Biochemist: The target is the general stress protein from Mitsuaria sp. 7: MDSINRQQPEINRADLSGEDAIERVRSAVKKNQTCFFCTGVSTGGSQATRPMGALQVDDAGTLWFMSASDSHKNAEIAQNPLVWLFFQASEHSGFVTLHGRATVSRDQARIEELWSPLMKTWFTEGKDDPRITTIAVTPMSGYYWDNKHGDIVAGAKMAIGAAIGKTLDDSIEGDLRF

The starting minibinder is: DDDDDDDSPASARFRRALARQLLRYAELNGVTPSDEEIEEMMAEASRRGKSSRAFMFALLQLVLEFIQKKQAAQ

Predicted starting complex, target first:
């Protein structure tokens, strides 16, 4: 890599906005719900990042999480609602990063909508567990990188590139605007 | 899966793309790592995690720590 502070050439770039950006996020979450959820401040000596599962990306593009009311991340969001989410669709496919605004709430109807039986591992009193909160992340901006090689075995792509004297670069990246 | 092939060309492209975005993120937060600082964070992330997922987690932590440290010094 010549310089990591330079942008990719424009032939490998496609910025997405509006519904196209939302669909890119929805696709990334569908492939892998787990992201690294980063808060803008750290409390109590804890790390400002932790793995979290996105439970839903709704029609407006809002990402929904479930979190314990007494967690460090909820306190951190109360101090600074700006968060960063980093999704890796797969080791070969790419990533999506989001910068967004988080809102913590306790809306029983939303909790029931998002609830699954697997959550009893963390919330033993079920969907009425008093520690349940939801985190709604409204994305403000983001970025994606996608390695389109994901439909072709990596070894075959390397062989084709060697045969034509050029590495096949069918990756694409761009800004996500909401 | 990517955990078994952290030296592949695809892994290298992923790591460079991720690093570029984390650098842009630092710049949006008012800090610009030097080339030497970037190299050290990338090298340390590689020591902490060999898979693309472990590398991402380590690099995110290092960049967030870097931003917080620089902002506290300002």
């Amino acid at each position: 890599m010549d310089s990591i502070n330079r942008q990719q050439p424009e032939i490998n770039r496609a910025d997405l906005s509006g519904e196209d950006a939302i669909e890119r996020v929805r696709s990334a979450v569908k492939k892998n719900q787990t992201c690294f959820f980063c808060t803008g401040v750290s409390t109590g000596g804890s790390q400002a990042t932790r793995p979290m599962g996105a439970l839903q990306v709704d029609d407006a593009g809002t990402l929904w999480f479930m979190s314990a009311s007494d967690s460090h991340k909820n306190a951190e969001i109360a101090q600074n609602p700006l968060v960063w989410l980093f999704f890796q669709a797969s080791e070969h496919s790419g990533f999506v990063t989001l910068h967004g605004r988080a809102t913590v709430s306790r809306d029983q109807a939303r909790i029931e909508e998002l609830w699954s039986p697997l959550m009893k591992t963390w919330f033993t009193e079920g969907k009425d567990d008093p520690r349940i909160t939801t985190i709604a992340v409204t994305p403000m901006s983001g970025y994606y990188w996608d390695n389109k090689h994901g439909d072709i075995v990596a070894g075959a792509k390397m062989a084709i590139g060697a045969a034509i004297g050029k590495t096949l670069d069918d990756s694409i990246e761009g800004d996500l605007r909401f | 899966d990517d955990d078994d092939d952290d030296d592949s060309p695809a892994s290298a492209r992923f790591r460079r793309a991720l690093a570029r975005q984390l650098l842009r993120y630092a710049e949006l937060n008012g800090v610009t790592p030097s080339d030497e600082e970037i190299e050290e964070m990338m090298a340390e992330a590689s020591r902490r995690g060999k898979s693309s997922r472990a590398f991402m987690f380590a690099l995110l932590q290092l960049v967030l720590e870097f931003i917080q440290k620089k902002q506290a010094a300002q």

Structural biologist: Every structure and every effect on binding here is computed rather than measured.

Biochemist: The first mutant changes binder glutamine 21 to glutamate and isoleucine 38 to valine. Gln21 rests against target Phe95 and Tyr143, while Ile38 grazes target Ile4. Briefly, the predicted effect on binding?

Structural biologist: It impairs it, and no reliable pose emerges. A charge beside those aromatic rings may be costly, but the substitutions come together, so neither can be singled out.

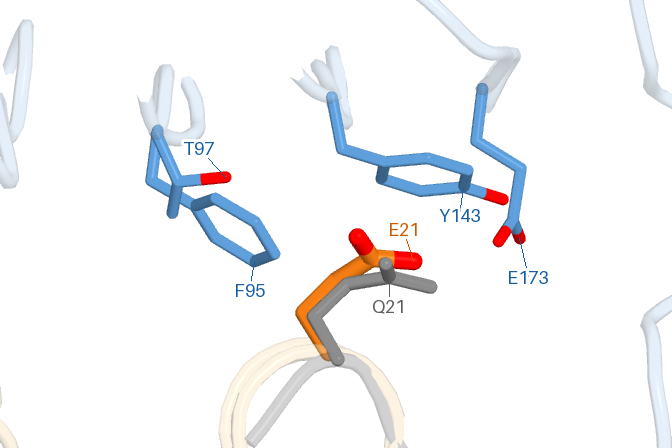
Glutamine 21 to glutamate, laid onto the earlier pose near target Phe95, Thr97, Tyr143 and Glu173, with the old side chain gray, the new orange and target residues blue. Throughout, dashed lines are the polar contacts of just the one model drawn; only those that persist from model to model count as bonds in the text.

Biochemist: Neither binder Asp1, in the opening loop, nor Arg16, in helix 1, keeps steady contact with the target. Would aspartate 1 to glutamate with arginine 16 to phenylalanine be a step backward?

Structural biologist: No, the prediction is more like standing still. Neither new residue engages the target, which probably explains it, although the pose shifts and binder Ser52 loses a hydrogen bond to target Glu91.

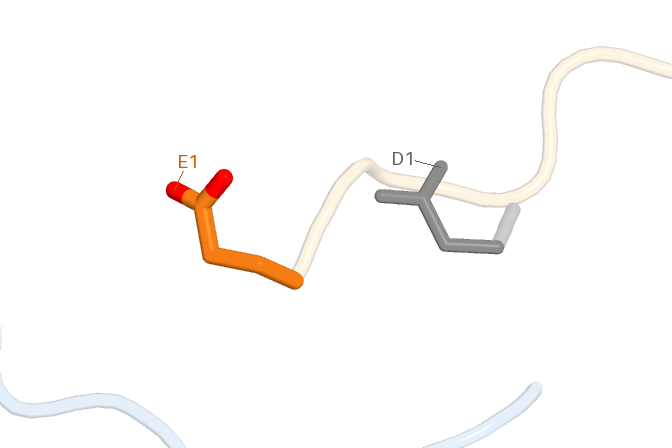
Aspartate 1 to glutamate, with the old binder laid onto the new pose and no target residue close enough to draw.

Biochemist: Binder Leu64, in helix 3, touches target Cys38. Does leucine 64 to methionine, together with glutamine 21 to leucine beside target Phe95 and Tyr143, compromise binding relative to the baseline?

Structural biologist: No, it matches it in the predictions. Leu21 adds target Phe86 and Thr97, and Met64 moves to target Gln47 and Trp84. The extra packing brings no net gain, though opposing effects could be cancelling.

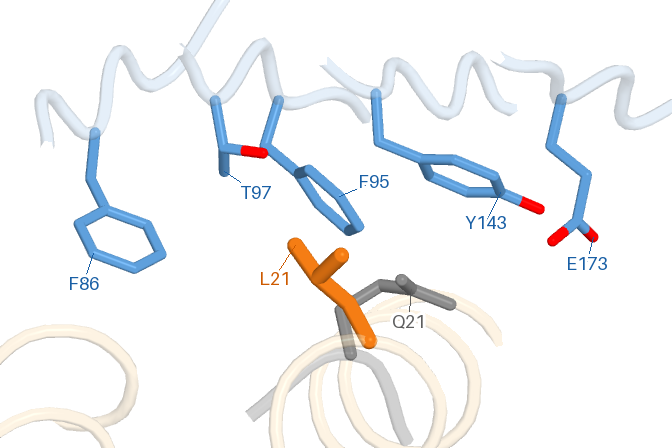
Glutamine 21 to leucine, with target Phe86, Phe95, Thr97, Tyr143 and Glu173.

Biochemist: Binder Arg24 forms a salt bridge from helix 1 to target Asp175. Would you expect arginine 24 to lysine to loosen the hold?

Structural biologist: No, the modelled hold is about unchanged. Lysine keeps the charge but hardly reaches Asp175, suggesting that a close salt bridge is dispensable here.

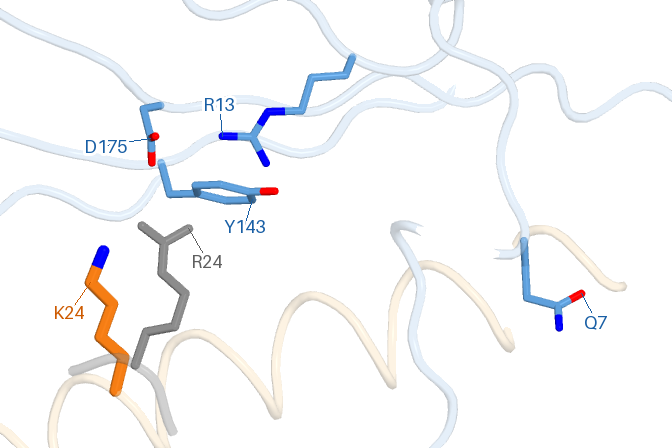
Arginine 24 to lysine, with target Gln7, Arg13, Tyr143 and Asp175.

Biochemist: Back to binder Ile38 in helix 2, which only brushes target Ile4. Does isoleucine 38 to glycine strengthen or weaken the complex?

Structural biologist: It is predicted to do neither. Glycine makes no steady contact, so this side chain seems to matter little. That points toward glutamate as the first mutant's problem, without proving it.

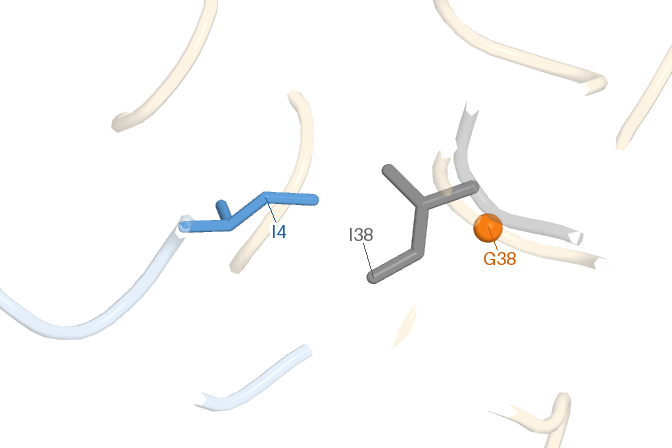
Isoleucine 38 to glycine, with target Ile4.

Biochemist: Binder Arg53, in helix 3, lies against target Phe36. In short, arginine 53 to phenylalanine and binding?

Structural biologist: No real effect is predicted. The ring keeps Phe36 and adds target Gln88, perhaps just replacing the packing that arginine's long side chain supplies.

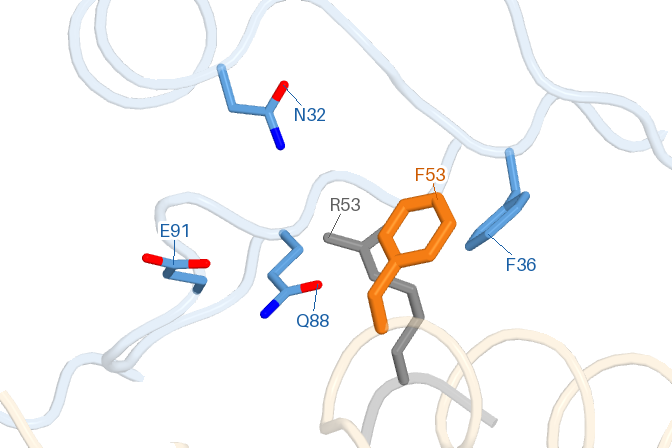
Arginine 53 to phenylalanine, with target Asn32, Phe36, Gln88 and Glu91.

Biochemist: Binder Arg13, in helix 1, leans on target Trp145. Would arginine 13 to asparagine set the binder back?

Structural biologist: No, its predicted binding stays about level. Asparagine still touches Trp145, so length and charge seem unnecessary in this pose.

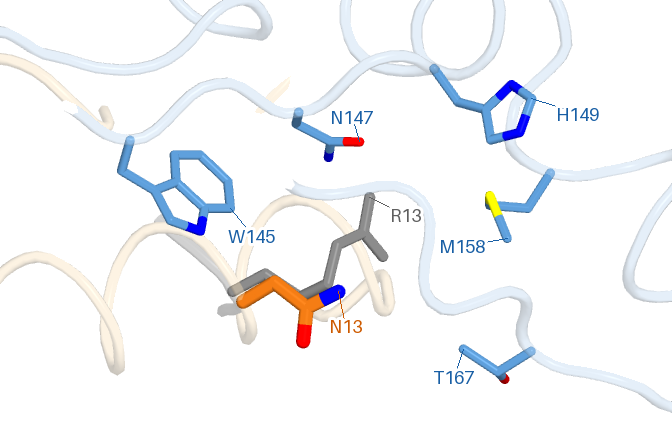
Arginine 13 to asparagine, with target Trp145, Asn147, His149, Met158 and Thr167.

Biochemist: Binder Met56, in helix 3, sits among target Phe36, Gln88 and Phe95. Does methionine 56 to arginine compromise binding?

Structural biologist: Yes, the prediction is worse, with no trustworthy pose. Methionine is flexible and nonpolar, and a charged group probably cannot shed its water cheaply on this aromatic patch.

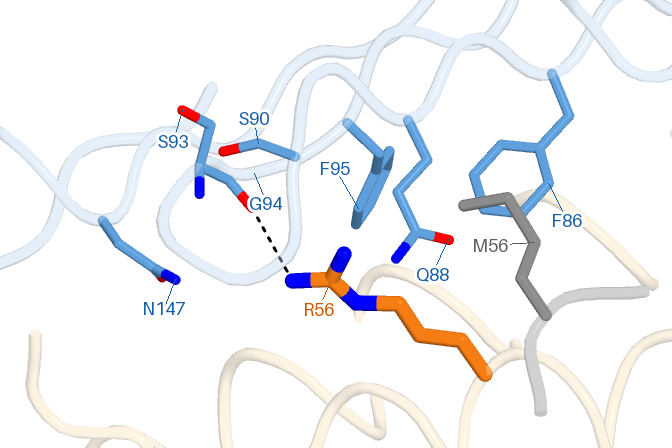
Methionine 56 to arginine, with target Phe86, Gln88, Ser93, Phe95 and their neighbors.

Biochemist: Next door, binder Phe57 contacts target Phe36 and Thr49. Would you expect phenylalanine 57 to tryptophan to loosen the grip?

Structural biologist: No, it is expected to tighten it, and this mutant becomes the baseline. Tryptophan keeps both partners while the pose shifts: binder Arg53 now packs against and hydrogen-bonds to target Gln88, and Ser52 loses its bond to target Glu91. The broader ring may seat helix 3 better.

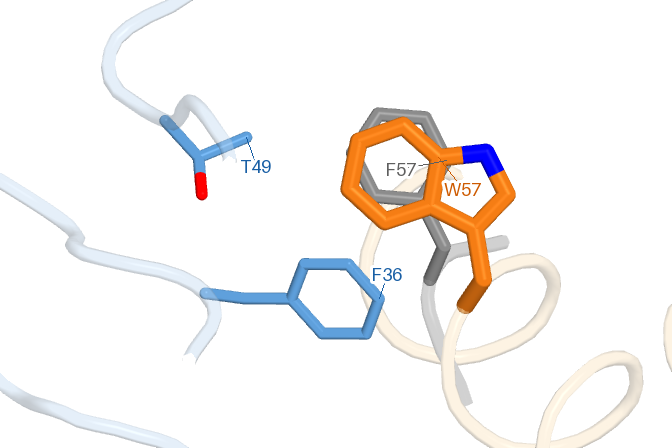
Phenylalanine 57 to tryptophan, with target Phe36 and Thr49.

Biochemist: In this baseline, binder Ser52 just skims target Ser93. Does serine 52 to phenylalanine make the complex stronger or weaker?

Structural biologist: Weaker, as modelled. The ring does meet target Gln88, but may be too bulky for the polar edge of the site.

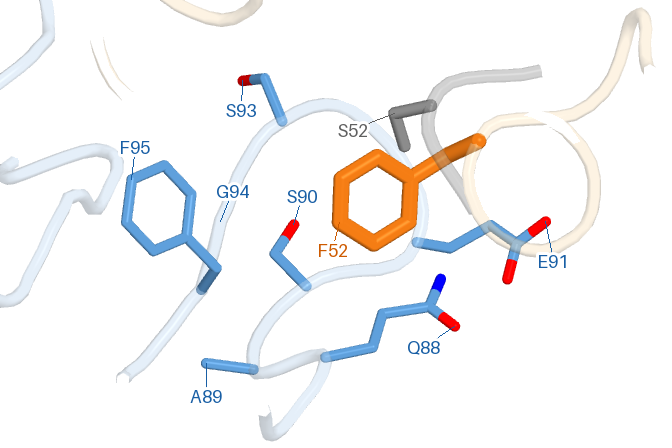
Serine 52 to phenylalanine, with target Gln88, Ala89, Ser90, Glu91, Ser93, Gly94 and Phe95.

Biochemist: Binder Gln21 still lies on target Phe95 and Tyr143. Briefly, glutamine 21 to leucine as the only change to this baseline?

Structural biologist: It greatly impairs predicted binding. Leucine again adds target Phe86 and Thr97, but the pose shifts. Binder Phe14, Leu22 and Leu28 lose target Gly94, Phe86 and Trp84 respectively, despite new packing elsewhere, and binder Arg24 nears the like charge of target Arg13. Leucine may unsettle helix 1 here. Its earlier tolerance, alongside Met64 and Phe57, suggests that context matters.

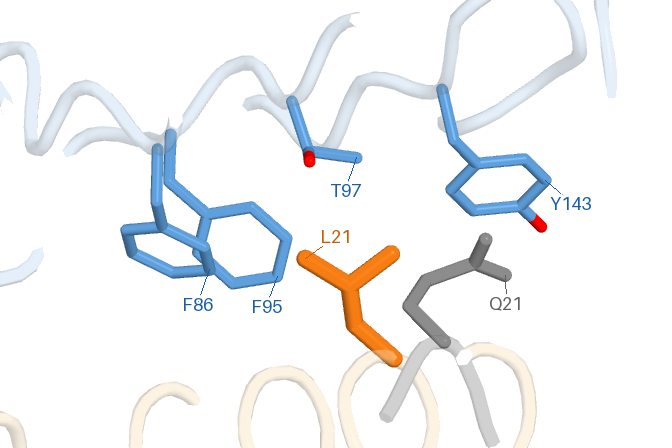
Glutamine 21 to leucine, with target Phe86, Phe95, Thr97 and Tyr143.

Biochemist: Binder Arg53 both packs against and hydrogen-bonds to target Gln88. Would arginine 53 to threonine be a step backward?

Structural biologist: Yes, computed binding worsens. Threonine keeps a hydrogen bond to Gln88 but loses the packing. Since phenylalanine is tolerated in the starting design, size may count for more than charge here.

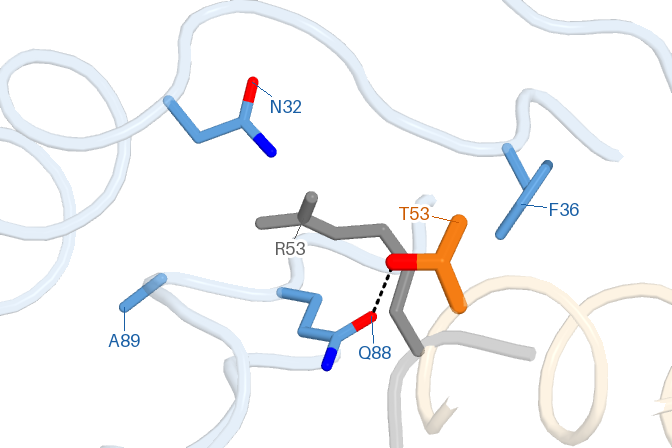
Arginine 53 to threonine, with target Asn32, Phe36, Gln88 and Ala89.

Biochemist: Binder Arg13 now touches target Trp145, forms salt bridges with Asp169 and Glu173, and hydrogen-bonds to Ser171. Binder Leu64 meets target Thr49. Does arginine 13 to tyrosine with leucine 64 to phenylalanine compromise binding against the baseline?

Structural biologist: Yes, it is predicted to. Tyr13 retains only Trp145, Phe64 moves to target Cys38, and in the shifted pose binder Arg53 trades target Gln88 for Phe36. The lost salt bridges could matter in this baseline, but so could the bulk at position 64.

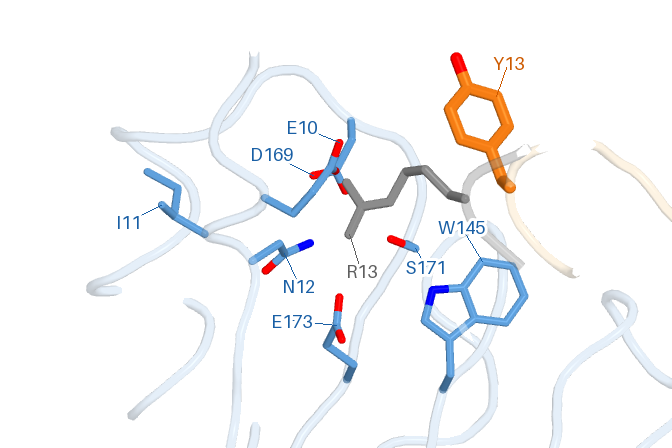
Arginine 13 to tyrosine, with target Trp145, Asp169, Ser171, Glu173 and nearby residues.

Biochemist: With binder Leu64 resting on target Thr49, would you expect leucine 64 to glutamine to loosen the hold?

Structural biologist: No, the modelled hold tightens, making this the new baseline. Gln64 hydrogen-bonds to Thr49 and packs against target Val41, while binder Arg53 swaps target Gln88 for Phe36. An amide probably suits this spot because it offers threonine a polar partner, which leucine cannot.

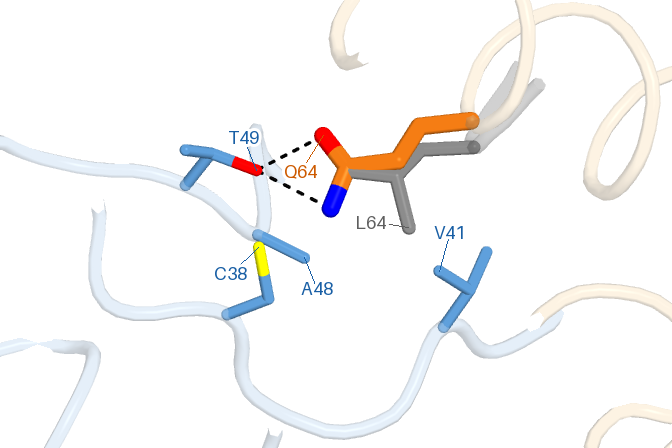
Leucine 64 to glutamine, with target Cys38, Val41, Ala48 and Thr49.

Biochemist: Binder Leu18, in helix 1, touches target Phe95, and Arg53 lies on target Phe36. Does leucine 18 to phenylalanine with arginine 53 to tryptophan strengthen or weaken the complex?

Structural biologist: It strengthens the predicted complex, and both carry forward. Phe18 reaches target Phe86 as well as Phe95. Trp53 spreads over target Thr34, Cys35, Phe36 and Gln88, with a backbone hydrogen bond to Gln88. Larger rings plausibly cover these strands more fully, though the credit cannot be divided.

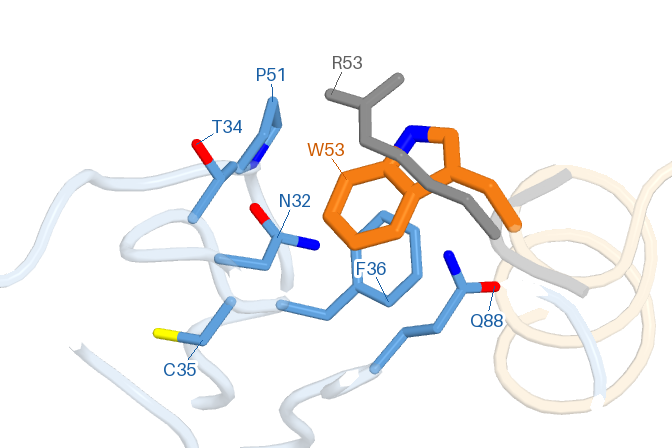
Arginine 53 to tryptophan, with target Asn32, Thr34, Cys35, Phe36, Pro51 and Gln88.

Biochemist: Which design comes out best overall?

Structural biologist: That one, carrying Phe18, Trp53, Trp57 and Gln64. It is predicted to bind far better than the start, with a confidently modelled interface. Its sequence is: DDDDDDDSPASARFRRAFARQLLRYAELNGVTPSDEEIEEMMAEASRRGKSSWAFMWALLQLVQEFIQKKQAAQ

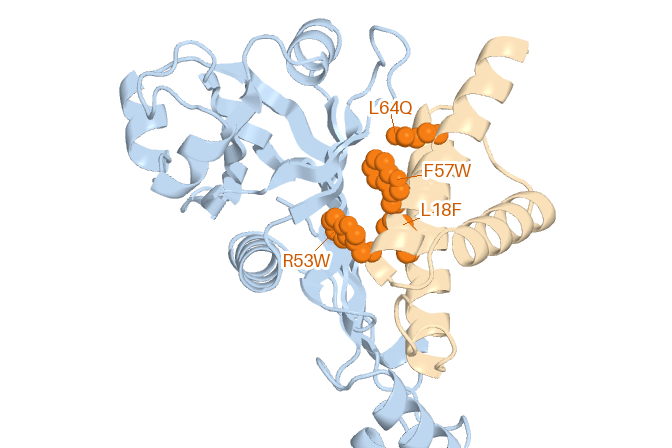
The whole final complex, with the target pale blue, the binder pale orange and the side chains that differ from the start as orange spheres.

Biochemist: So what does this target want from a binder?

Structural biologist: The predictions favor two helices covering its aromatic strands. On helix 1, binder Phe14, Ala17 and Phe18 gather around target Phe95, with Trp145 and Phe86 on either side, while Leu22, Tyr25 and Leu28 extend over target Phe86 and Trp84. Position 21 does best keeping its neutral, polar glutamine. On helix 3, the favored residues around target Phe36 are broad rings at 53 and 57 and nonpolar Met56 and Leu60, with a small serine at 52 and glutamine at 64 to hydrogen-bond to target Thr49. Binder Arg20 and Arg24 pair with target Glu173 and Asp175, though lysine also serves at 24.

The predictions disfavor arginine at 56, a bulky ring at 52, a short side chain at 53, leucine at 21 in the Trp57 design and, less certainly, glutamate at 21. Extra contacts are not enough to improve predicted binding, especially when they come with a disturbed fit elsewhere.